# Changing a minibinder against a NUDIX protein

The target is a NUDIX domain-containing protein from Chloroflexota.

Target sequence: MIKKPTDVASREYPQRPIVGVGAVIIQGDYVLLVQRGNEPGRGRWGIPGGAIELGETLRQAIRREVREECGLEIEVGPVIETVDVIVPDEVGRIRFHYVVVDLLAEPVGGQLTPGSDILAARWVRADELDQLGLSERVLRVLRKAFEKKGEEERR

Starting binder: MTPEEALEEFLELAIEAFQMEKIPFTPEDREALRQAAINFYLKRVGPKDPEERERAAEEALRIFDRILRQ

Here is the predicted structure of the unmutated complex.
């Protein structure tokens, strides 16, 4: 089977689930979204994130991904939700199996600079989220994140 | 969750998985995902005759095209 370059680390057909992370980075009423530049789904908006690397904690992984994709330093908060990502191929074999952990965060440094795989990065106001074509999964985690942030501010 | 909503979620999660891999997404990969989407949807709809099956497959393709933005 000759589908992918041999020098690219692939997590297809894994022997065990792999962990991914996502960051919901909030400042005030704004959340940071990134526009992905690679297929599939080129041009779609979502939260920054990626796969954890061996030896990293969740906090280390999400700080690394946000630096790479957005140029920001973040303070990492609580887990918002976890998502099972199980994708079979056309004959029913499990092609991908991720557990994705989405974490609340806030910016504490750096300058917003889209990474090489990112078409754009934008601070989007909470009341404008419906204008970006976000999936229901992403909208759900964003709503939960703003609820958690509001609870923290009432303290 | 309706079969349509489940297929939409399946495709959104598949896009996330491919993007986490940071590997080229080939026409072969797109075709494999298209067939997986049809199979996923048909299993959830459970069509009882060939006409229902054809309608369901067409619906799966409409959803696939919308989510993948061919």
């Amino acid at each position: 089977m000759i589908k992918k370059p041999t020098d690219v680390a692939s997590r297809e057909y894994p022997q065990r689930p792999i962990v991914g992370v996502g960051a919901v980075i909030i400042q005030g009423d704004y959340v940071l979204l990134v526009q992905r530049g690679n297929e599939p789904g080129r041009g779609r908006w979502g939260i920054p994130g990626g796969a954890i690397e061996l030896g990293e904690t969740l906090r280390q992984a999400i700080r690394r991904e946000v630096r790479e994709e957005c140029g920001l330093e973040i303070e990492v908060g609580p887990v918002i939700e976890t998502v099972d990502v199980i994708v079979p191929d056309e004959v029913g074999r499990i092609r991908f199996h991720y557990v994705v952990v989405d974490l609340l965060a806030e910016p504490v440094g750096g300058q917003l600079t889209p990474g090489s795989d990112i078409l754009a990065a934008r601070w989007v106001r909470a009341d404008e989220l419906d204008q970006l074509g976000l999936s229901e999964r992403v909208l759900r985690v964003l709503r939960k994140a703003f609820e958690k942030k509001g609870e923290e501010e009432r303290r | 969750m309706t079969p349509e909503e489940a297929l939409e979620e399946f495709l959104e999660l598949a896009i996330e998985a491919f993007q986490m891999e940071k590997i080229p997404f080939t026409p072969e990969d797109r075709e494999a995902l298209r067939q997986a989407a049809i199979n996923f949807y048909l299993k959830r709809v459970g069509p009882k005759d060939p006409e229902e099956r054809e309608r369901a497959a067409e619906e799966a393709l409409r959803i696939f095209d919308r989510i993948l933005r061919q």

All structures and outcomes here are unverified predictions from a structural model, not measurements.

## Design 1

Q: In the starting binder, our first parent, F10 touches target P88, A17 touches F96 and Y98, and E21 hydrogen-bonds to R11 and Y98. Would F10M, A17T and E21K be a predicted step backward?

A: Yes, predicted binding worsens. The binder shifts: M10 meets target V87, T17 keeps only Y98, and K21 rests on I18. Losing the glutamate's hydrogen bonds may contribute.

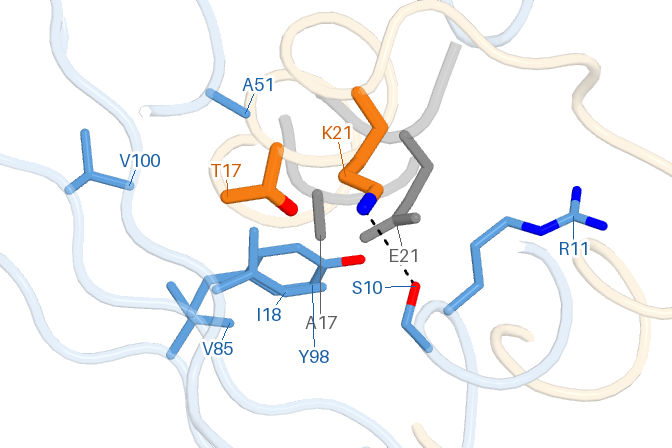
E21K and A17T near target R11, I18 and Y98, with old side chains gray, new ones orange and target residues blue. In every panel, a dashed line is a polar contact in that particular model; the discussion ignores those that don't recur across predictions.

## Design 2

Q: Binder E12 pairs with target R44, A14 touches V87, and N39 hydrogen-bonds to E90's backbone. With E12S, A14N and N39S, would the modelled grip loosen?

A: Yes, greatly, and no reliable pose emerges. Polar asparagine may suit the target's greasy V87 poorly, but no change is isolated.

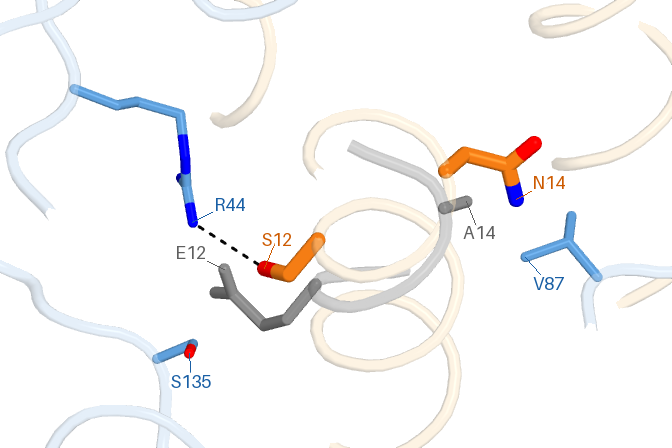
E12S and A14N with target R44, V87 and S135.

## Design 3

Q: Binder A14 touches target V87, E21 bonds to R11 and Y98, and L68 grazes P40. Do A14N, E21D and L68E compromise predicted binding?

A: Yes, severely; the model cannot place the binder confidently. A14N is again a suspect, and the shorter aspartate may not reach E21's partners.

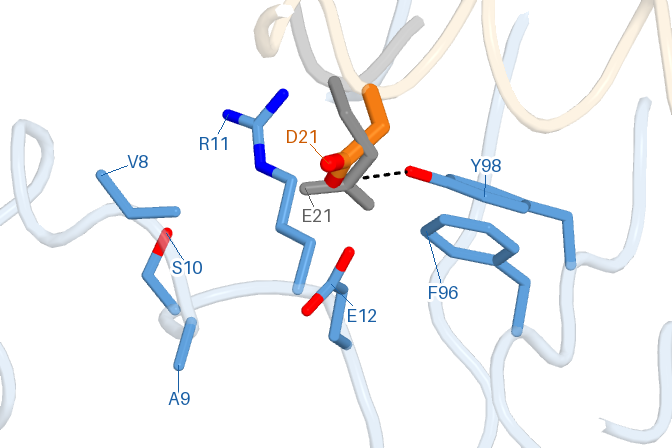
E21D with target R11, F96 and Y98.

## Design 4

Q: Binder M20 lies against target G50, Y98 and V100, E21 bonds to Y98, and K22 and D29 pair with E65 and R95. Would M20Y, E21Y, K22L and D29Y set the prediction back?

A: Yes, a long way, leaving no dependable pose. Removing two salt bridges while adding three bulky rings probably disrupts the fit.

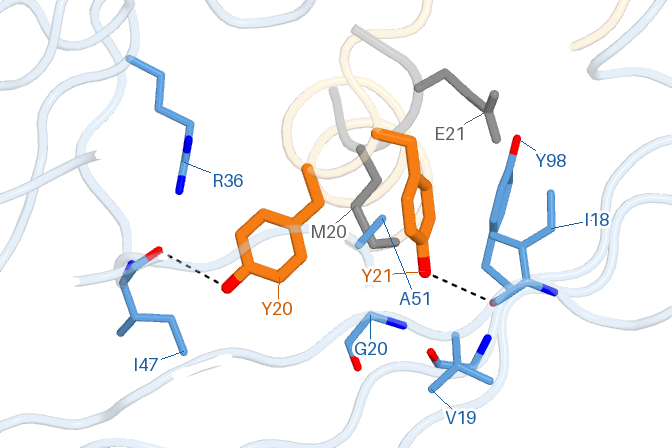
E21Y and M20Y with target I18, G20 and Y98.

## Design 5

Q: Binder I67 makes a backbone hydrogen bond to target R44. Would an I67V variant be expected to lose grip?

A: No, its predicted grip stays about the same, so the parent stands. V67 only brushes R44, suggesting that bond matters little.

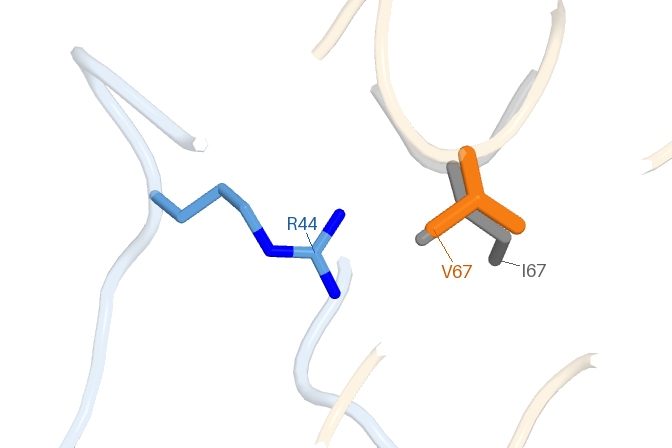
I67V beside target R44.

## Design 6

Q: Binder N39 hydrogen-bonds to the backbone of target E90. Does N39E compromise modelled binding?

A: No, predicted binding is intact, though the change is not kept. The glutamate finds no steady partner, so the original bond seems dispensable.

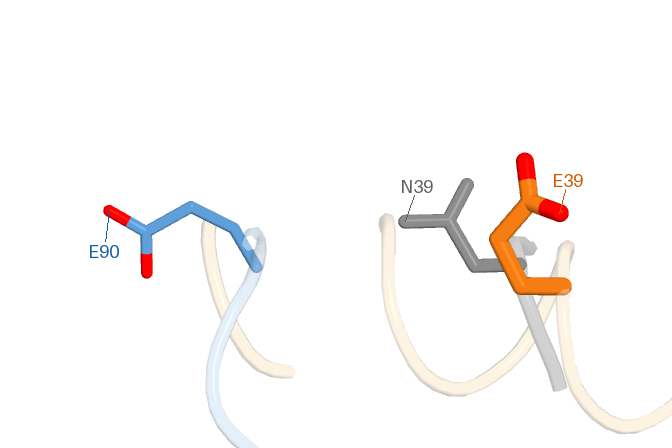
N39E beside target E90.

## Design 7

Q: Binder I23, in a loop, barely reaches target E12. Would I23K be a step backward in the model?

A: No, it is a predicted step forward and becomes the parent. K23 forms a salt bridge with target E12, which likely outweighs its nearness to positive R95 and binder M20's lost contact with V100.

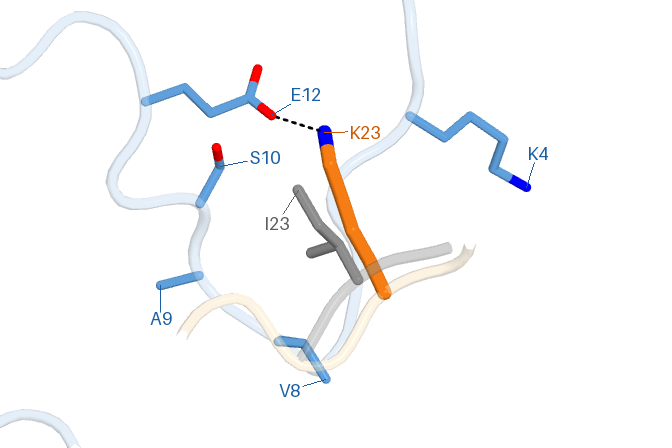
I23K with target V8, S10 and E12.

## Design 8

Q: Binder F18 sits against target P40, R95 and F96. Would an F18M variant lose its computed grip?

A: Yes, the predicted grip loosens. M18 keeps P40 and F96 but loses R95. A flat aromatic ring probably fills this site better than a flexible chain.

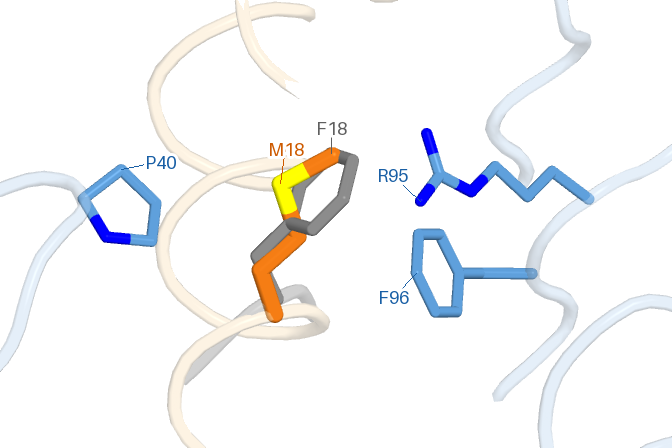
F18M among target P40, R95 and F96.

## Design 9

Q: Binder A14 touches target V87, M20 touches G50 and Y98, and N39 bonds to E90. Do A14I, M20F and N39E compromise predicted binding?

A: They don't; they strengthen it in the model, giving a new parent. The pose shifts. I14 meets target V85, and binder E39 pairs with R95, despite nearby E90. F20 spreads over target G20, V21, G22, R36 and P48 to G50, and bonds backbone to backbone with A51. Glycines leave room for a ring, which plausibly helps, though the three changes share the credit.

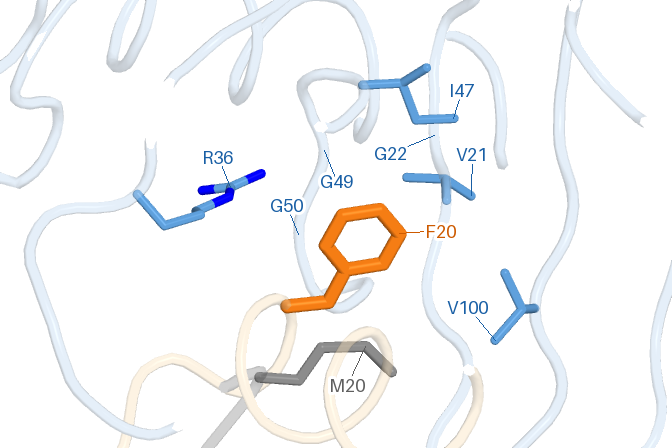
M20F with target V21, G22, G49 and G50.

## Design 10

Q: Binder E12 and E16 pair with target R44 and R137, while F25 rests on E39 and P40. Would E12I, E16K and F25R be a predicted setback?

A: Yes, a large one, with no trustworthy pose. Both salt bridges lose their acids, and K16 would presumably repel target R137.

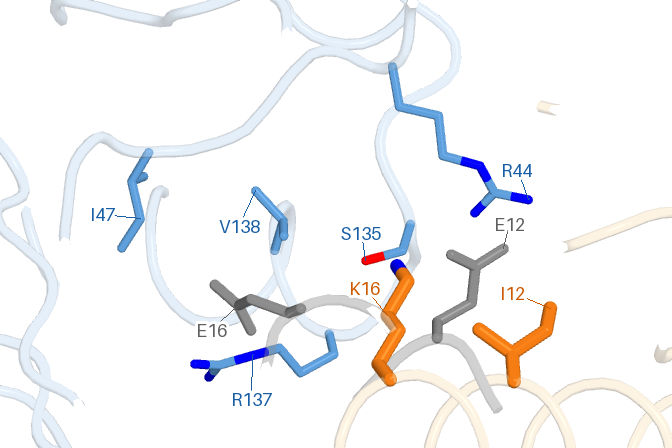
E16K and E12I, laid onto the parent's pose, with target R44 and R137.

## Design 11

Q: Binder E9 and E12 pair with target R140 and R44, L13 touches V83, V85 and R137, and Q35 grazes R95. With E9Q, E12L, L13D and Q35K, would the modelled grip loosen?

A: No, it is predicted to tighten, and this becomes the parent. Q9 hydrogen-bonds to target E136's backbone, L12 lies against R44 and S135, D13 touches R137, and K35 still only grazes R95. Binder I14 also gains V87. Aspartate may suit the arginine-rich surroundings, but with two salt bridges gone, the contacts don't fully explain the gain.

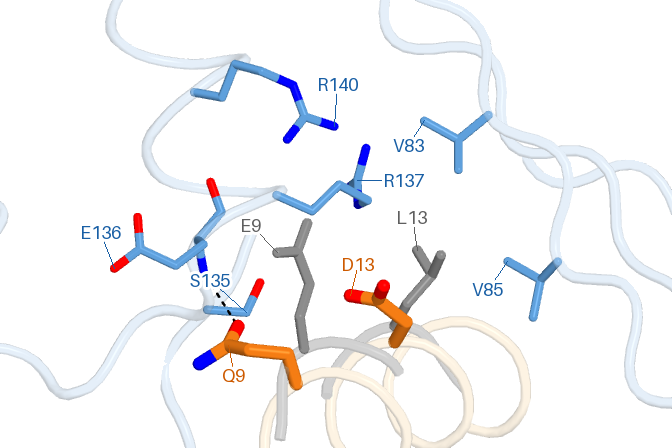
L13D and E9Q with target E136, R137 and R140.

## Design 12

Q: Binder L12 touches target R44 and S135, E16 pairs with R137, and F18 now contacts R11, P40, F96 and Y98. Do L12D, E16A and F18I compromise computed binding?

A: Yes, predicted binding weakens. D12 trades target R44 for a bond to E136's backbone, A16 merely touches R137, and I18 loses F96 and the backbone bond to R11. The missing salt bridge and ring are plausible causes.

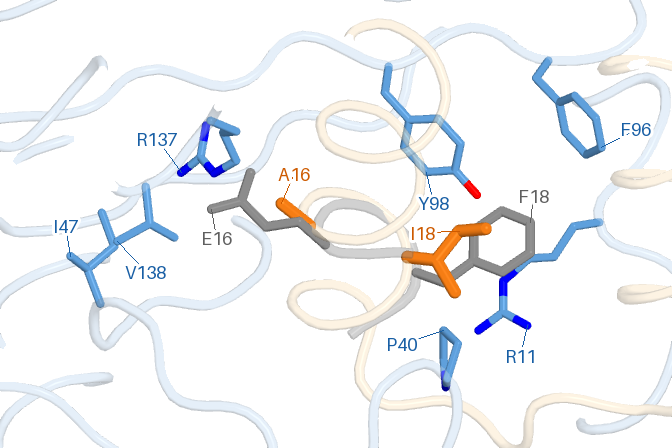
F18I and E16A with target R11, F96 and R137.

## Design 13

Q: Binder F18 contacts target F96 and its neighbors, Q19 bonds to the P40 and G41 backbone, D29 pairs with R11, and I67 bonds to R44. Would F18M, Q19Y, D29Q and I67Y set the prediction back?

A: Yes, modelled binding worsens. M18 keeps the same partners, Y19 bonds to target D117's backbone instead, Q29 hydrogen-bonds to R11 without the charge pairing, and Y67 leans on R44. The polar losses may matter, and F18M alone already hurt an earlier parent.

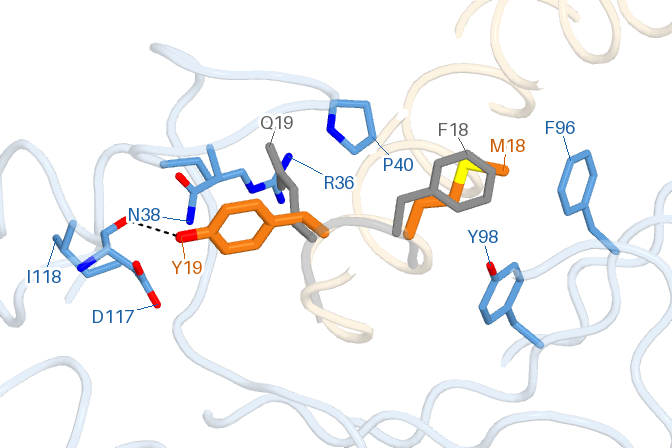
F18M and Q19Y with target R36, P40, F96 and D117.

## Design 14

Q: Binder F25 rests on target E39 and P40. Would an F25R variant be expected to lose grip?

A: Yes, its predicted grip loosens sharply. R25 keeps target E39 but loses P40, and binder P24 loses its backbone bond to R11. The ring against proline likely steadies this loop, so F25R may also help explain design 10.

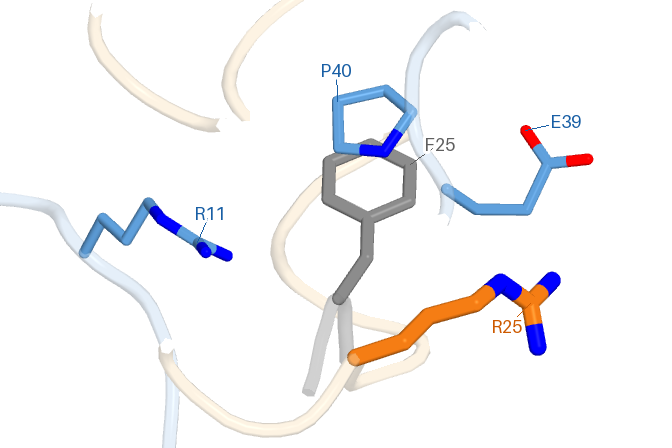
F25R with target R11, E39 and P40.

## Design 15

Q: Binder E16 pairs with target R137, F20 covers the glycine-rich patch, A32 touches E12 and F96, and R53 grazes E90. Do E16Q, F20S, A32E and R53Y compromise predicted binding?

A: Yes, badly, and no convincing pose remains. Serine would probably leave F20's site empty, Q16 lacks a charge, and E32 may repel target E12.

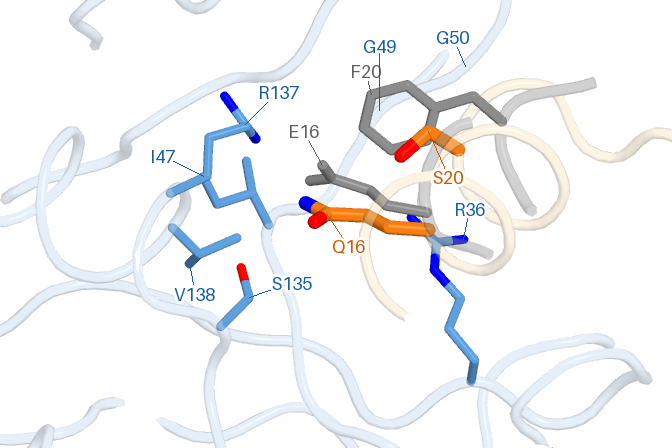
F20S and E16Q, laid onto the parent's pose, with target G49, G50 and R137.

## Design 16

Q: Binder L68 barely reaches target E39 and P40. Would L68I be a predicted step backward?

A: No, the prediction more or less stands still, and the parent stays. I68 is just as peripheral, which probably explains why.

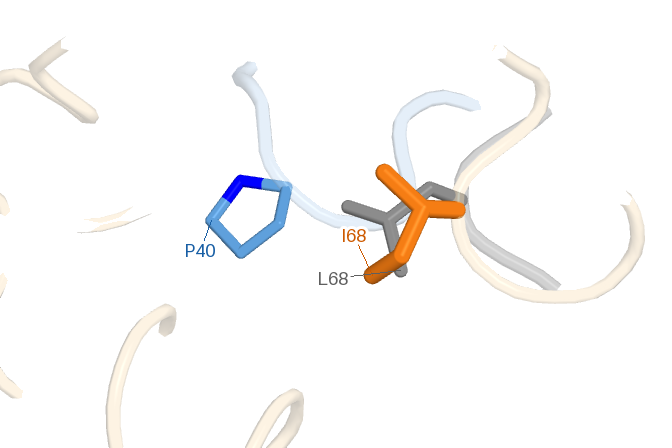
L68I near target P40.

## What this target wants

Design 11 is the best overall, predicted to bind far better than the start through a confidently modelled interface. It carries E9Q, E12L, L13D, A14I, M20F, I23K, Q35K and N39E.

Final binder: MTPEEALEQFLLDIIEAFQFEKKPFTPEDREALRKAAIEFYLKRVGPKDPEERERAAEEALRIFDRILRQ

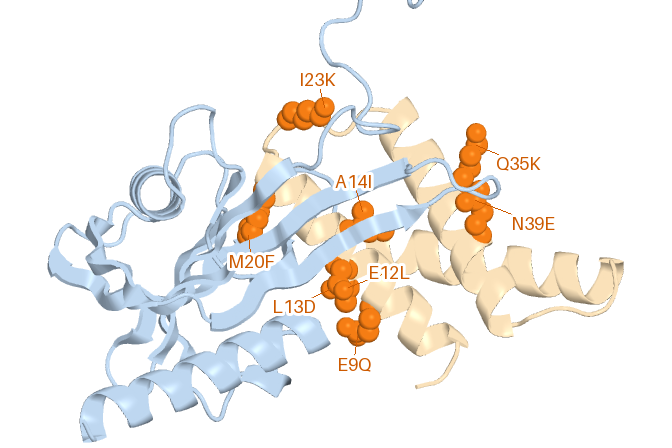
The final complex, with the target pale blue, the binder pale orange and changed side chains as orange spheres.

The predictions favor an interface carried by the binder's first helix and the following loop, with three phenylalanines: F18 against target P40, F96 and Y98, F20 on the glycine-rich patch, and F25 on P40. Single changes support F18 and F25; F20's case rests on combined changes. A hydrophobic residue at 14 appears to suit target V85 and V87.

Around these, they favor acids at binder 16, facing target R137, and at 21 and 29, facing R11. Lysine fits at 22, near target E65 and E69, and helps at 23, where it first pairs with E12 and finally lies against R11. Binder positions 39, 67 and 68 tolerate the single changes tried.

The predictions argue against replacing the rings at 18 or 25 and, less directly, against shrinking F20, putting asparagine at 14, or removing the acids at 16, 21 and 29.